# Fitting a minibinder to a FERM domain surface

A protein surface that mixes hydrophobic and charged side chains poses a chemical problem. Covering nonpolar groups releases water favorably, but covering charged ones strips away water that is costly to lose. The target here, a FERM domain-containing protein from Digenea, presented such a site, with leucines and aromatic rings lying beside lysines and arginines on a mostly helical surface. All structures and binding outcomes below were computed, not measured.

Target sequence: MNKKCIDVDVVLLDSTTRCFHLLPRSPGHELYTMVVEHLQLVEYDYFDLEYINKDGLHCWLDHSKAINKQINISKRFLYSFVVKFYTPHPNLLEDELTRYLFALQIKIDLRSGRLQCSESTAALLAAFIVQGKK

Starting binder sequence: SIGEAIIRLANAPDGDFVDDFEEFLNEILKEIIKLREEGKEENKKELEELEEAYKIFSTIFEYLKQLMN

Structure prediction before any mutation:
Amino acid sequence: MNKKCIDVDVVLLDSTTRCFHLLPRSPGHELYTMVVEHLQLVEYDYFDLEYINKDGLHCWLDHSKAINKQINISKRFLYSFVVKFYTPHPNLLEDELTRYLFALQIKIDLRSGRLQCSESTAALLAAFIVQGKK
Amino acid sequence: SIGEAIIRLANAPDGDFVDDFEEFLNEILKEIIKLREEGKEENKKELEELEEAYKIFSTIFEYLKQLMN
Repeated sequence: MNKKCIDVDVVLLDSTTRCFHLLPRSPGHELYTMVVEHLQLVEYDYFDLEYINKDGLHCWLDHSKAINKQINISKRFLYSFVVKFYTPHPNLLEDELTRYLFALQIKIDLRSGRLQCSESTAALLAAFIVQGKK
Repeated sequence: SIGEAIIRLANAPDGDFVDDFEEFLNEILKEIIKLREEGKEENKKELEELEEAYKIFSTIFEYLKQLMN
């Protein structure tokens, strides 16, 4: 009968999908933490979870709100783990996993054609501009 | 051609990705130079779009190279 756990799928940057099991009232941050721990990612502040709502708009995970208050849990729901903030100084990233994941995001966006008008492209250009226009 | 280069880049293994990206940029630049030398008003919009694309993708390429350093 009842609601023990719900299943949430997360698409990772290596194109695999992993299913995570949460209580319906778990805050979004719990899902984020599960993904970060699964990846053993130390420099996690650059990354977040997004989904596409029923209107086709990209929405960020609300970390403080219960999962059942932000998504329709009656169906399997899909998030994507993506780069949210590109540092202007990528050569100073301490962990090679972080640099690898940034590169994977760039490759995905190039292969999908999203870079022409994507928020990722705008964020990347902004990071490069802050680095100093030479 | 630009089309051949982007297909190659889209299918590139990780070891070839940087080289294929650089080739993609070179093909865009070749087309820009060609259109500039022709100087036709009818090509002005295409030229502006290619110049914008080259600027964006060059920025991305430089960032990618810094990630791999």

The binder had 69 residues in three helices, and initially met the target mainly through helices 2 and 3. Residues numbered 86 and above belong to the target. Each design carried one mutation and was compared with the baseline, meaning the best design up to that point.

## Helix 3 and the surface from target P90 to L125

L67->F brought a decline in predicted affinity from the starting baseline. The phenylalanine, near the end of helix 3, met the same target residues as the leucine: P90, R99, F102 and A103. However, the binder shifted, trading several contacts, including T59 with target F128 and I60 with target L124, for others. The larger ring probably could not fit without displacing the helix.

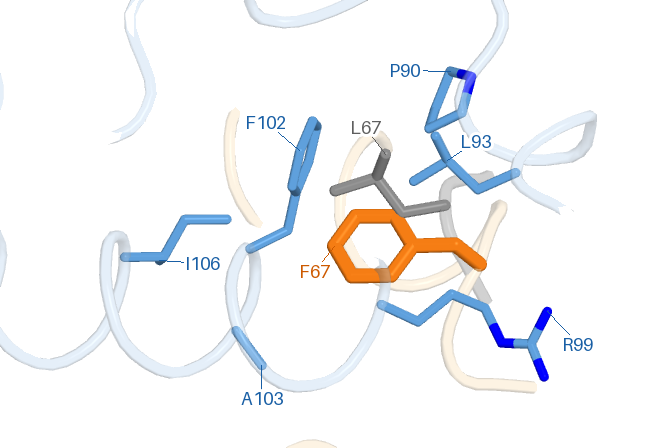
L67->F near target P90, R99, F102 and A103, with the old binder laid onto the new pose, the old side chain gray, the new one orange and target residues blue. These views use one predicted model apiece and draw its polar contacts as dashes; the text follows the consensus of the predictions, so the two can differ.

For Y63->V, the predicted outcome was a large loss of affinity. The tyrosine had lain against target Y86, T87, P90, F102, I106, L124 and F128, and had hydrogen-bonded to the T87 backbone. With valine, the binder could not be placed reliably. A short, branched side chain presumably replaced neither the ring's surface nor its hydroxyl.

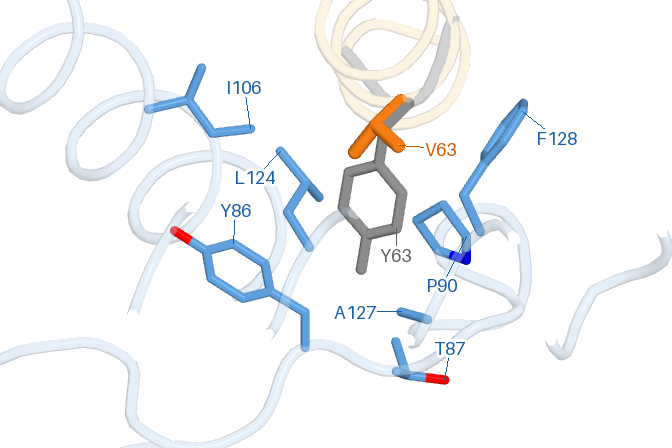
Y63->V laid onto the earlier pose, near target Y86, T87, P90 and F128.

I56->L seemed to leave predicted affinity intact, and the baseline stayed. Both isomers rested on target L125, suggesting that this helix 3 contact was indifferent to where the side chain branched.

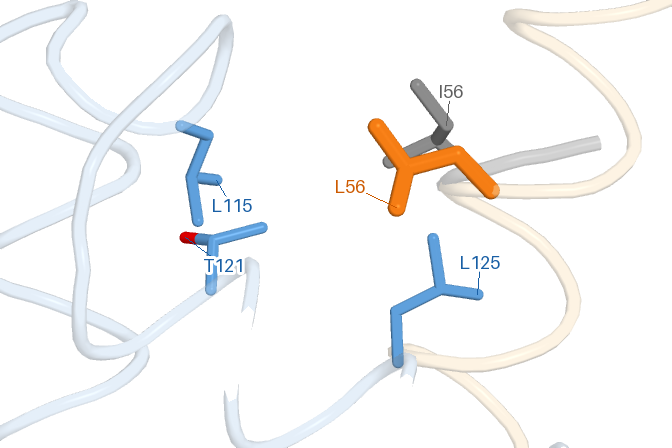
I56->L near target L115, T121 and L125.

The Y63->E variant was predicted to be a far worse binder than the baseline. The tyrosine's packing and hydrogen bond gave way to a complex with no dependable geometry. Glutamate would have brought a charge into largely nonpolar surroundings, but since uncharged valine also fared badly, the missing tyrosine was the likely common cause.

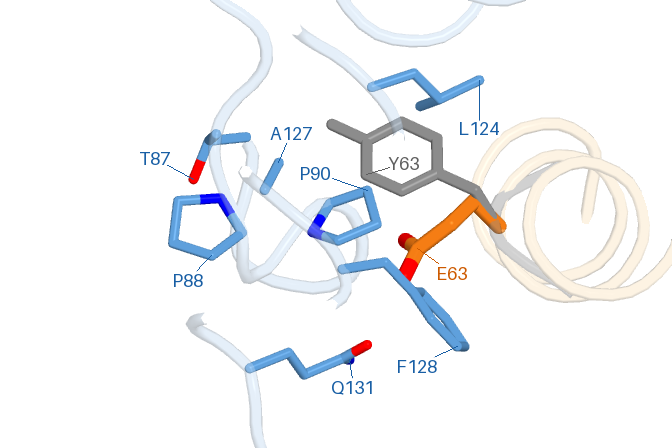
Y63->E laid onto the earlier pose, near target T87, P90, F128 and Q131.

## Around target L110 and R111

Under A10->I, modelled affinity went up, and this design became the baseline. The alanine in helix 1 had only grazed target R111, whereas isoleucine packed against it and made a backbone hydrogen bond to it. Arginine's charge sits at the end of a hydrocarbon stalk, which can suit a nonpolar neighbor. The binder also repositioned: L9 reached target L110, F21 and F57 left it, and Y63 left target L124. The gain may therefore have reflected the whole rearrangement.

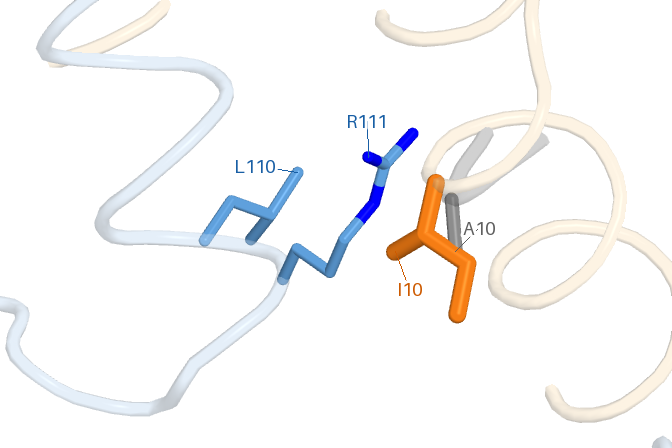
A10->I near target L110 and R111, with the old binder laid onto the new pose.

F57->H produced a decline in computed affinity. In the new baseline, this helix 3 phenylalanine lay on target L115, T121 and L125. Histidine merely brushed L110 and L115, and the pose moved, separating binder L9 from target L110 and binder I56 from target T121. Its polar ring may have been poorly suited to this leucine-rich patch.

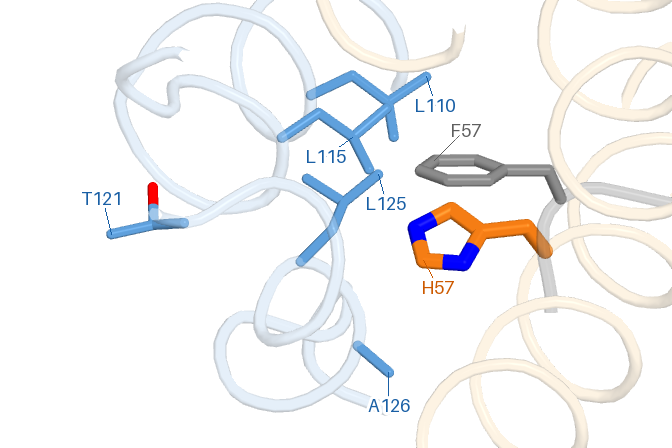
F57->H near target L110, L115, T121 and L125.

For F57->L, the prediction was essentially no change in affinity, so F57 stayed. Leucine made only glancing contact with target L115 and L125, while binder F24 gained target L125 and binder L50 gained target L124. Both replacements thus gave up close packing, but only histidine ranked lower, suggesting that nonpolar character mattered more than a ring.

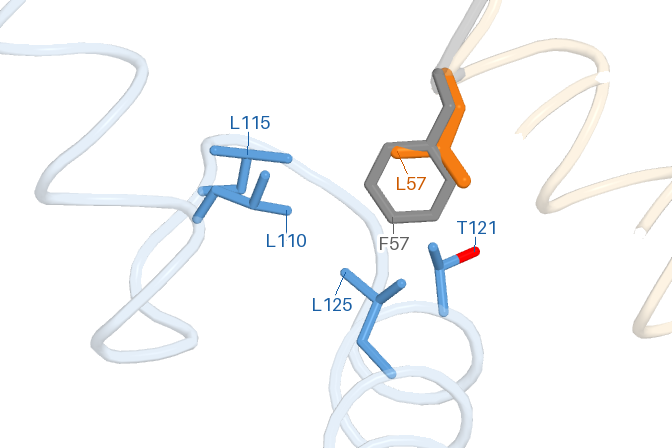
F57->L near target L110, L115, T121 and L125.

L9->Y appeared to diminish predicted affinity. Like the leucine, the tyrosine reached target L110 from helix 1. Binder I60 and L64 gained contacts, but I10 lost its backbone hydrogen bond to target R111, and I56 came away from target T121. The extra bulk may have disturbed the seating of its neighbors.

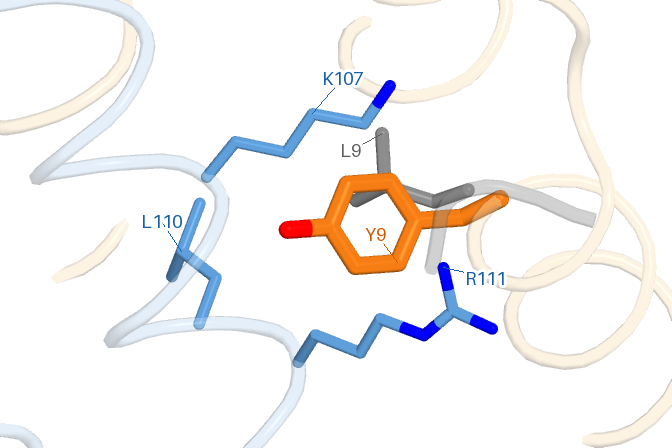
L9->Y near target K107, L110 and R111.

## Helix 2 beside target K107

The D14->V variant was a better predicted binder than the baseline and replaced it, carrying I10 along. Aspartate, at the start of helix 2, had formed a salt bridge with target K107. Valine instead settled against target Y100 and L104, while binder F17, F21 and L50 gained contacts with target I106, L110 and L124, respectively. An exposed salt bridge often yields little because water already solvates both partners well, so covering nonpolar surface was plausibly the better trade.

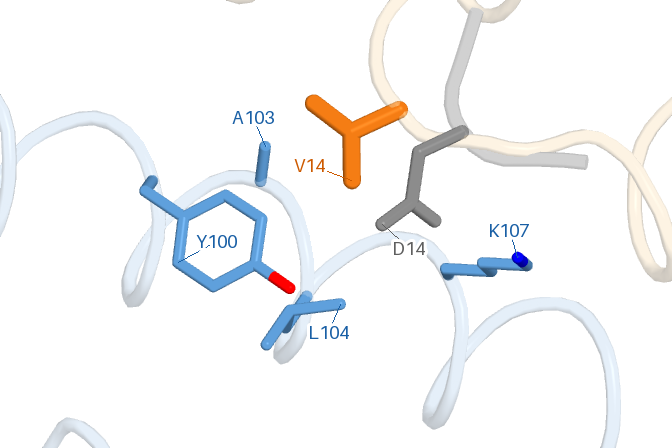
D14->V near target Y100, A103, L104 and K107.

## Helices 1 and 3 along target C117 to K133

Under A53->S, predicted affinity went down. The helix 3 alanine had skimmed target T121 and L124, and serine held no consistent contact. Over in helix 1, I6 lost target L125 and F128, and I7 lost target I129. Serine favors helices less than alanine does and may have unsettled the bundle.

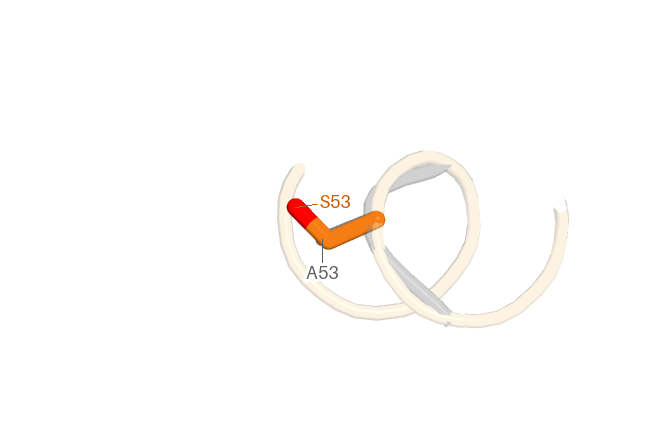
A53->S, with the old binder laid onto the new pose and no target residue close enough to be drawn.

For A53->P, the computed outcome was a loss of affinity. Proline made firmer contact with target T121 than alanine had, and binder I6 gained target L110, but binder I7, F21 and L50 lost target K133, L110 and L124, respectively. Together with serine, this suggested that alanine served the binder's shape more than the interface itself.

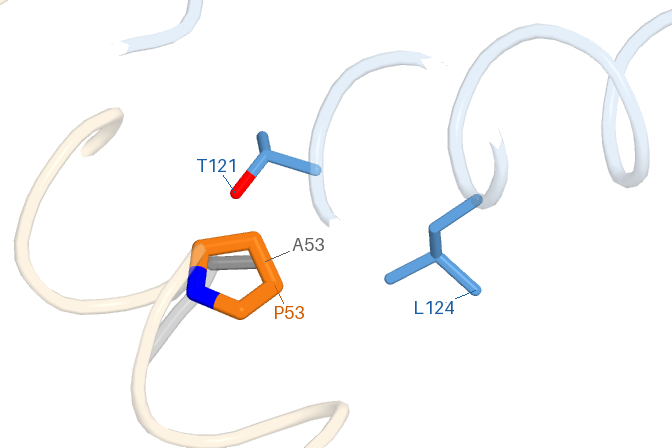
A53->P near target T121 and L124.

I2->P seemed to preserve modelled affinity and was not carried forward. Either residue rested on target F128, which binder F24 and I28 also reached in the variant. Proline lacks a backbone NH, but a helix's first turn does not need one, which may explain the tolerance.

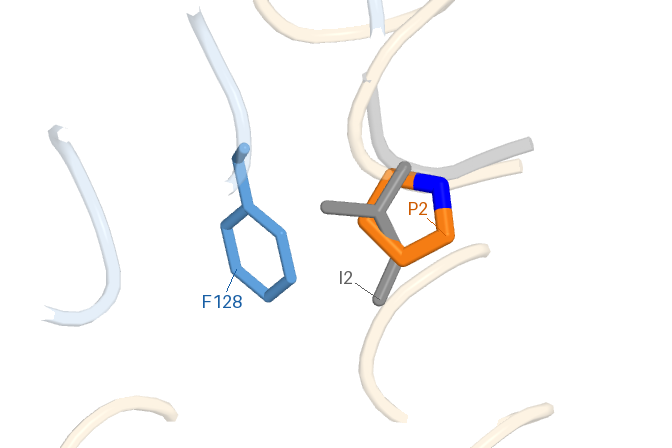
I2->P beside target F128.

The I56->K variant was expected to bind less well than the baseline. By this stage the isoleucine lay against target C117 and T121. Lysine kept only C117, while binder I6 lost target L125 and F128 and binder I7 lost target G132. The cost of partly burying a charge was a plausible cause.

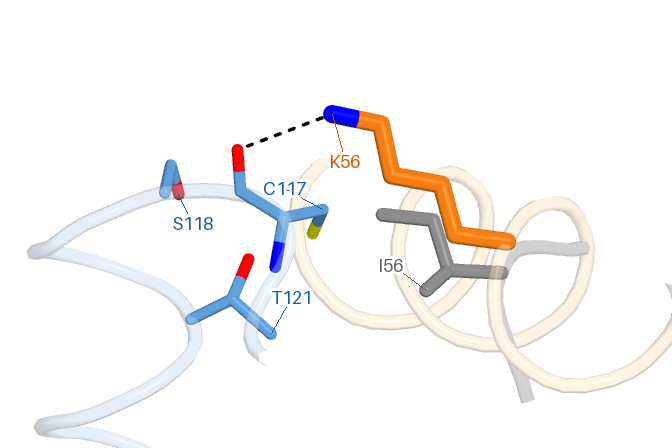
I56->K near target C117, S118 and T121.

Under E4->Q, predicted affinity held steady, and the baseline was kept. Both side chains in helix 1 scarcely reached target G132, so removing the charge probably mattered little at this peripheral position.

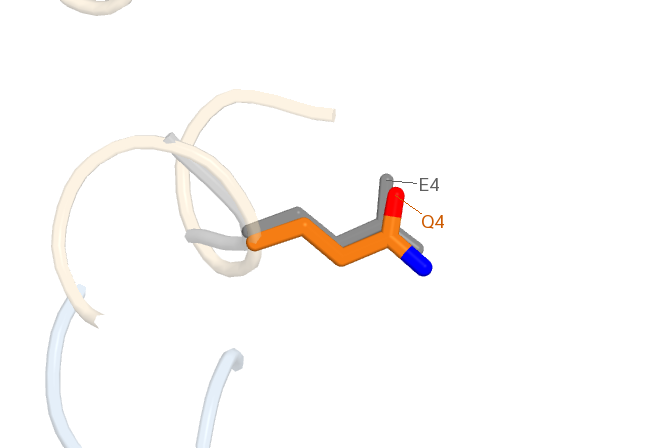
E4->Q, with no target residue close enough to be drawn.

I56->P showed no real departure from the baseline in computed affinity, and I56 remained. Proline kept target C117 but lost T121, as lysine had, so that loss alone could not explain lysine's result. Among other changes, binder A53 picked up T121, and binder E52 lost its hydrogen bond to target S118. The contacts did not explain why proline was tolerated within this helix.

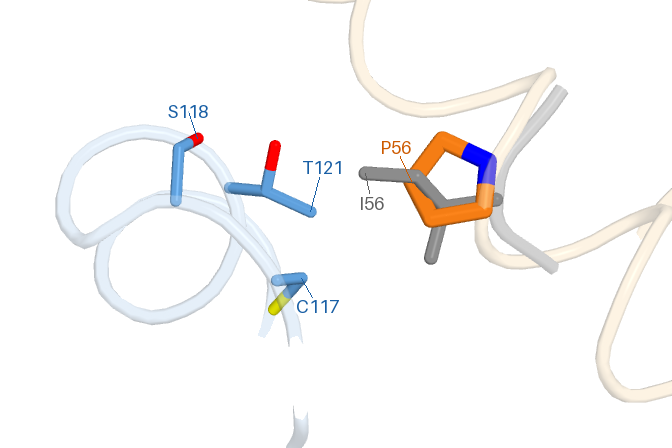
I56->P near target C117, S118 and T121.

For G3->H, the predicted outcome was about the same affinity, so glycine stayed. It had made only faint contact with target F128 and G132 from helix 1. Histidine hydrogen-bonded to the F128 and I129 backbones and both bonded to and leaned on Q131, but binder I7 lost target G132 and K133. New hydrogen bonds replace existing ones to water, and the lost packing may have cancelled any remaining benefit.

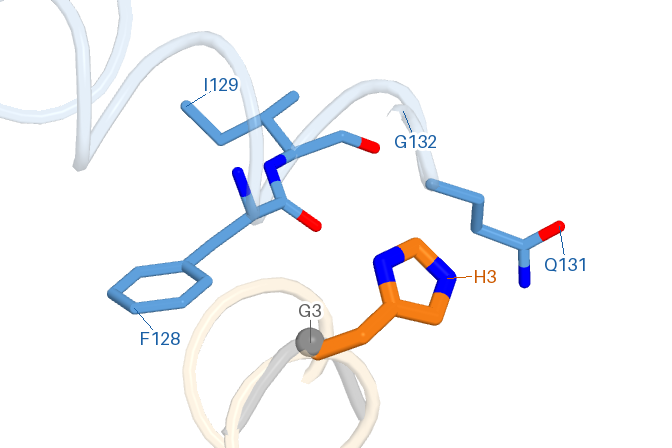
G3->H near target F128, I129, Q131 and G132.

## Helices 1 and 2 facing target K107, R111 and K133

F17->M appeared to enhance predicted affinity, and it joined I10 and V14 in the baseline. The helix 2 phenylalanine had contacted target I106, K107 and L110, whereas methionine lay along A103 and K107. Binder V14 also gained target A103, and Y63 gained target P88. The flexible side chain may have let the surrounding interface settle more closely than a rigid ring allowed.

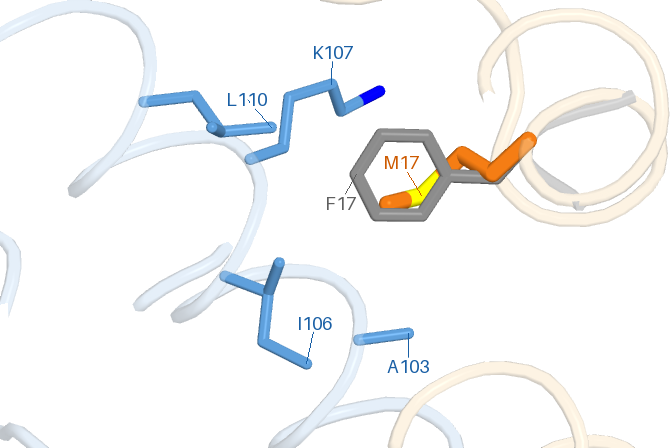
F17->M near target A103, I106, K107 and L110.

The N11->Y variant was modelled to be about as good a binder as the baseline, which was retained. At the end of helix 1, asparagine's hydrogen bond to target R111 gave way to tyrosine packing against the same residue. Arginine supports both kinds of interaction, and here they seemed comparable.

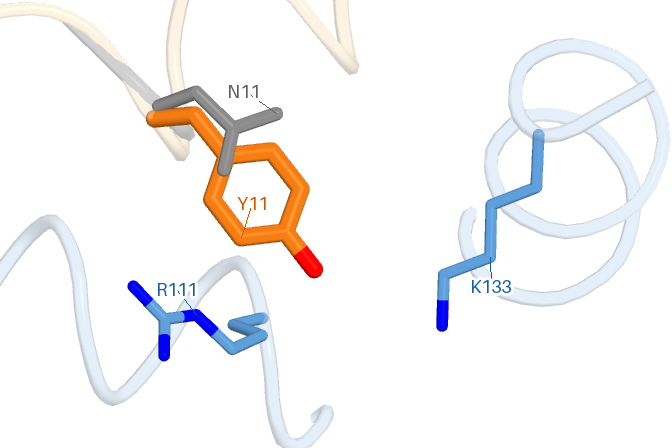
N11->Y near target R111 and K133.

Under I7->Y, computed affinity stayed about level, and the mutation was not kept. Tyrosine preserved the isoleucine's contacts with target G132 and K133 but lost I129, while binder Y63 lost target P88. The larger side chain apparently offered no net advantage on this part of helix 1.

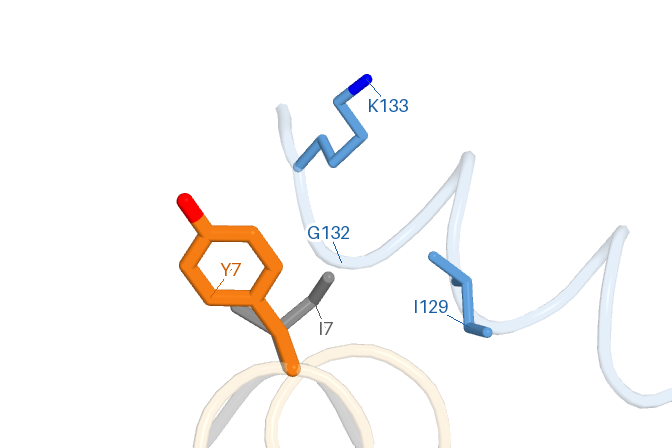
I7->Y near target I129, G132 and K133.

## The interface as a whole

The best design of the series combined A10->I, D14->V and F17->M. It ranked far above the start in predicted binding, and its interface was modelled with confidence.

Final binder sequence: SIGEAIIRLINAPVGDMVDDFEEFLNEILKEIIKLREEGKEENKKELEELEEAYKIFSTIFEYLKQLMN

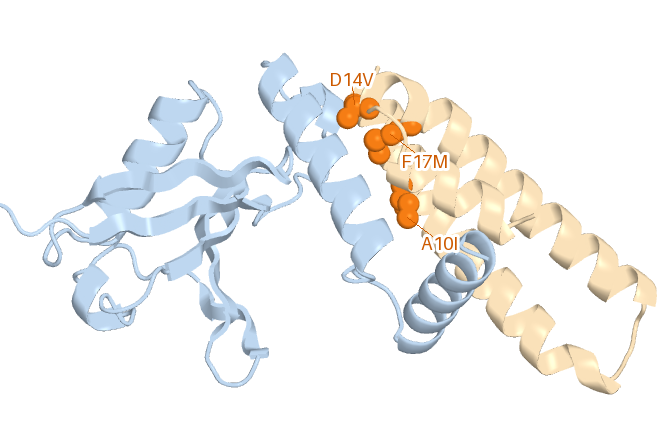
The whole final complex, with the target pale blue, the binder pale orange and the side chains changed by A10->I, D14->V and F17->M as orange spheres.

The predictions favored a largely nonpolar binding face anchored by binder Y63, which lay against the target's Y86 to P90 segment and I106 and hydrogen-bonded to the T87 backbone. Both replacements tried there caused large predicted losses. Elsewhere on helix 3, they favored leucine over phenylalanine at 67, alanine at 53, an uncharged, nonpolar residue at 56, and phenylalanine or leucine at 57.

On the other helices, they favored moderately sized hydrophobic side chains, even beside the target's positive charges: I10 against target L110, R111 and I129, V14 against Y100, A103 and L104, and M17 against A103 and K107. Binder L9 and F21 covered target L110, and binder I6 covered target L125, F128 and I129. Binder positions 2, 3, 4, 7 and 11 each accepted the one alternative tried, without predicted gain.

The changes to avoid, according to these predictions, were removing Y63, placing bulky rings at 9 or 67, putting lysine at 56 or histidine at 57, and replacing A53 with a poorer helix former.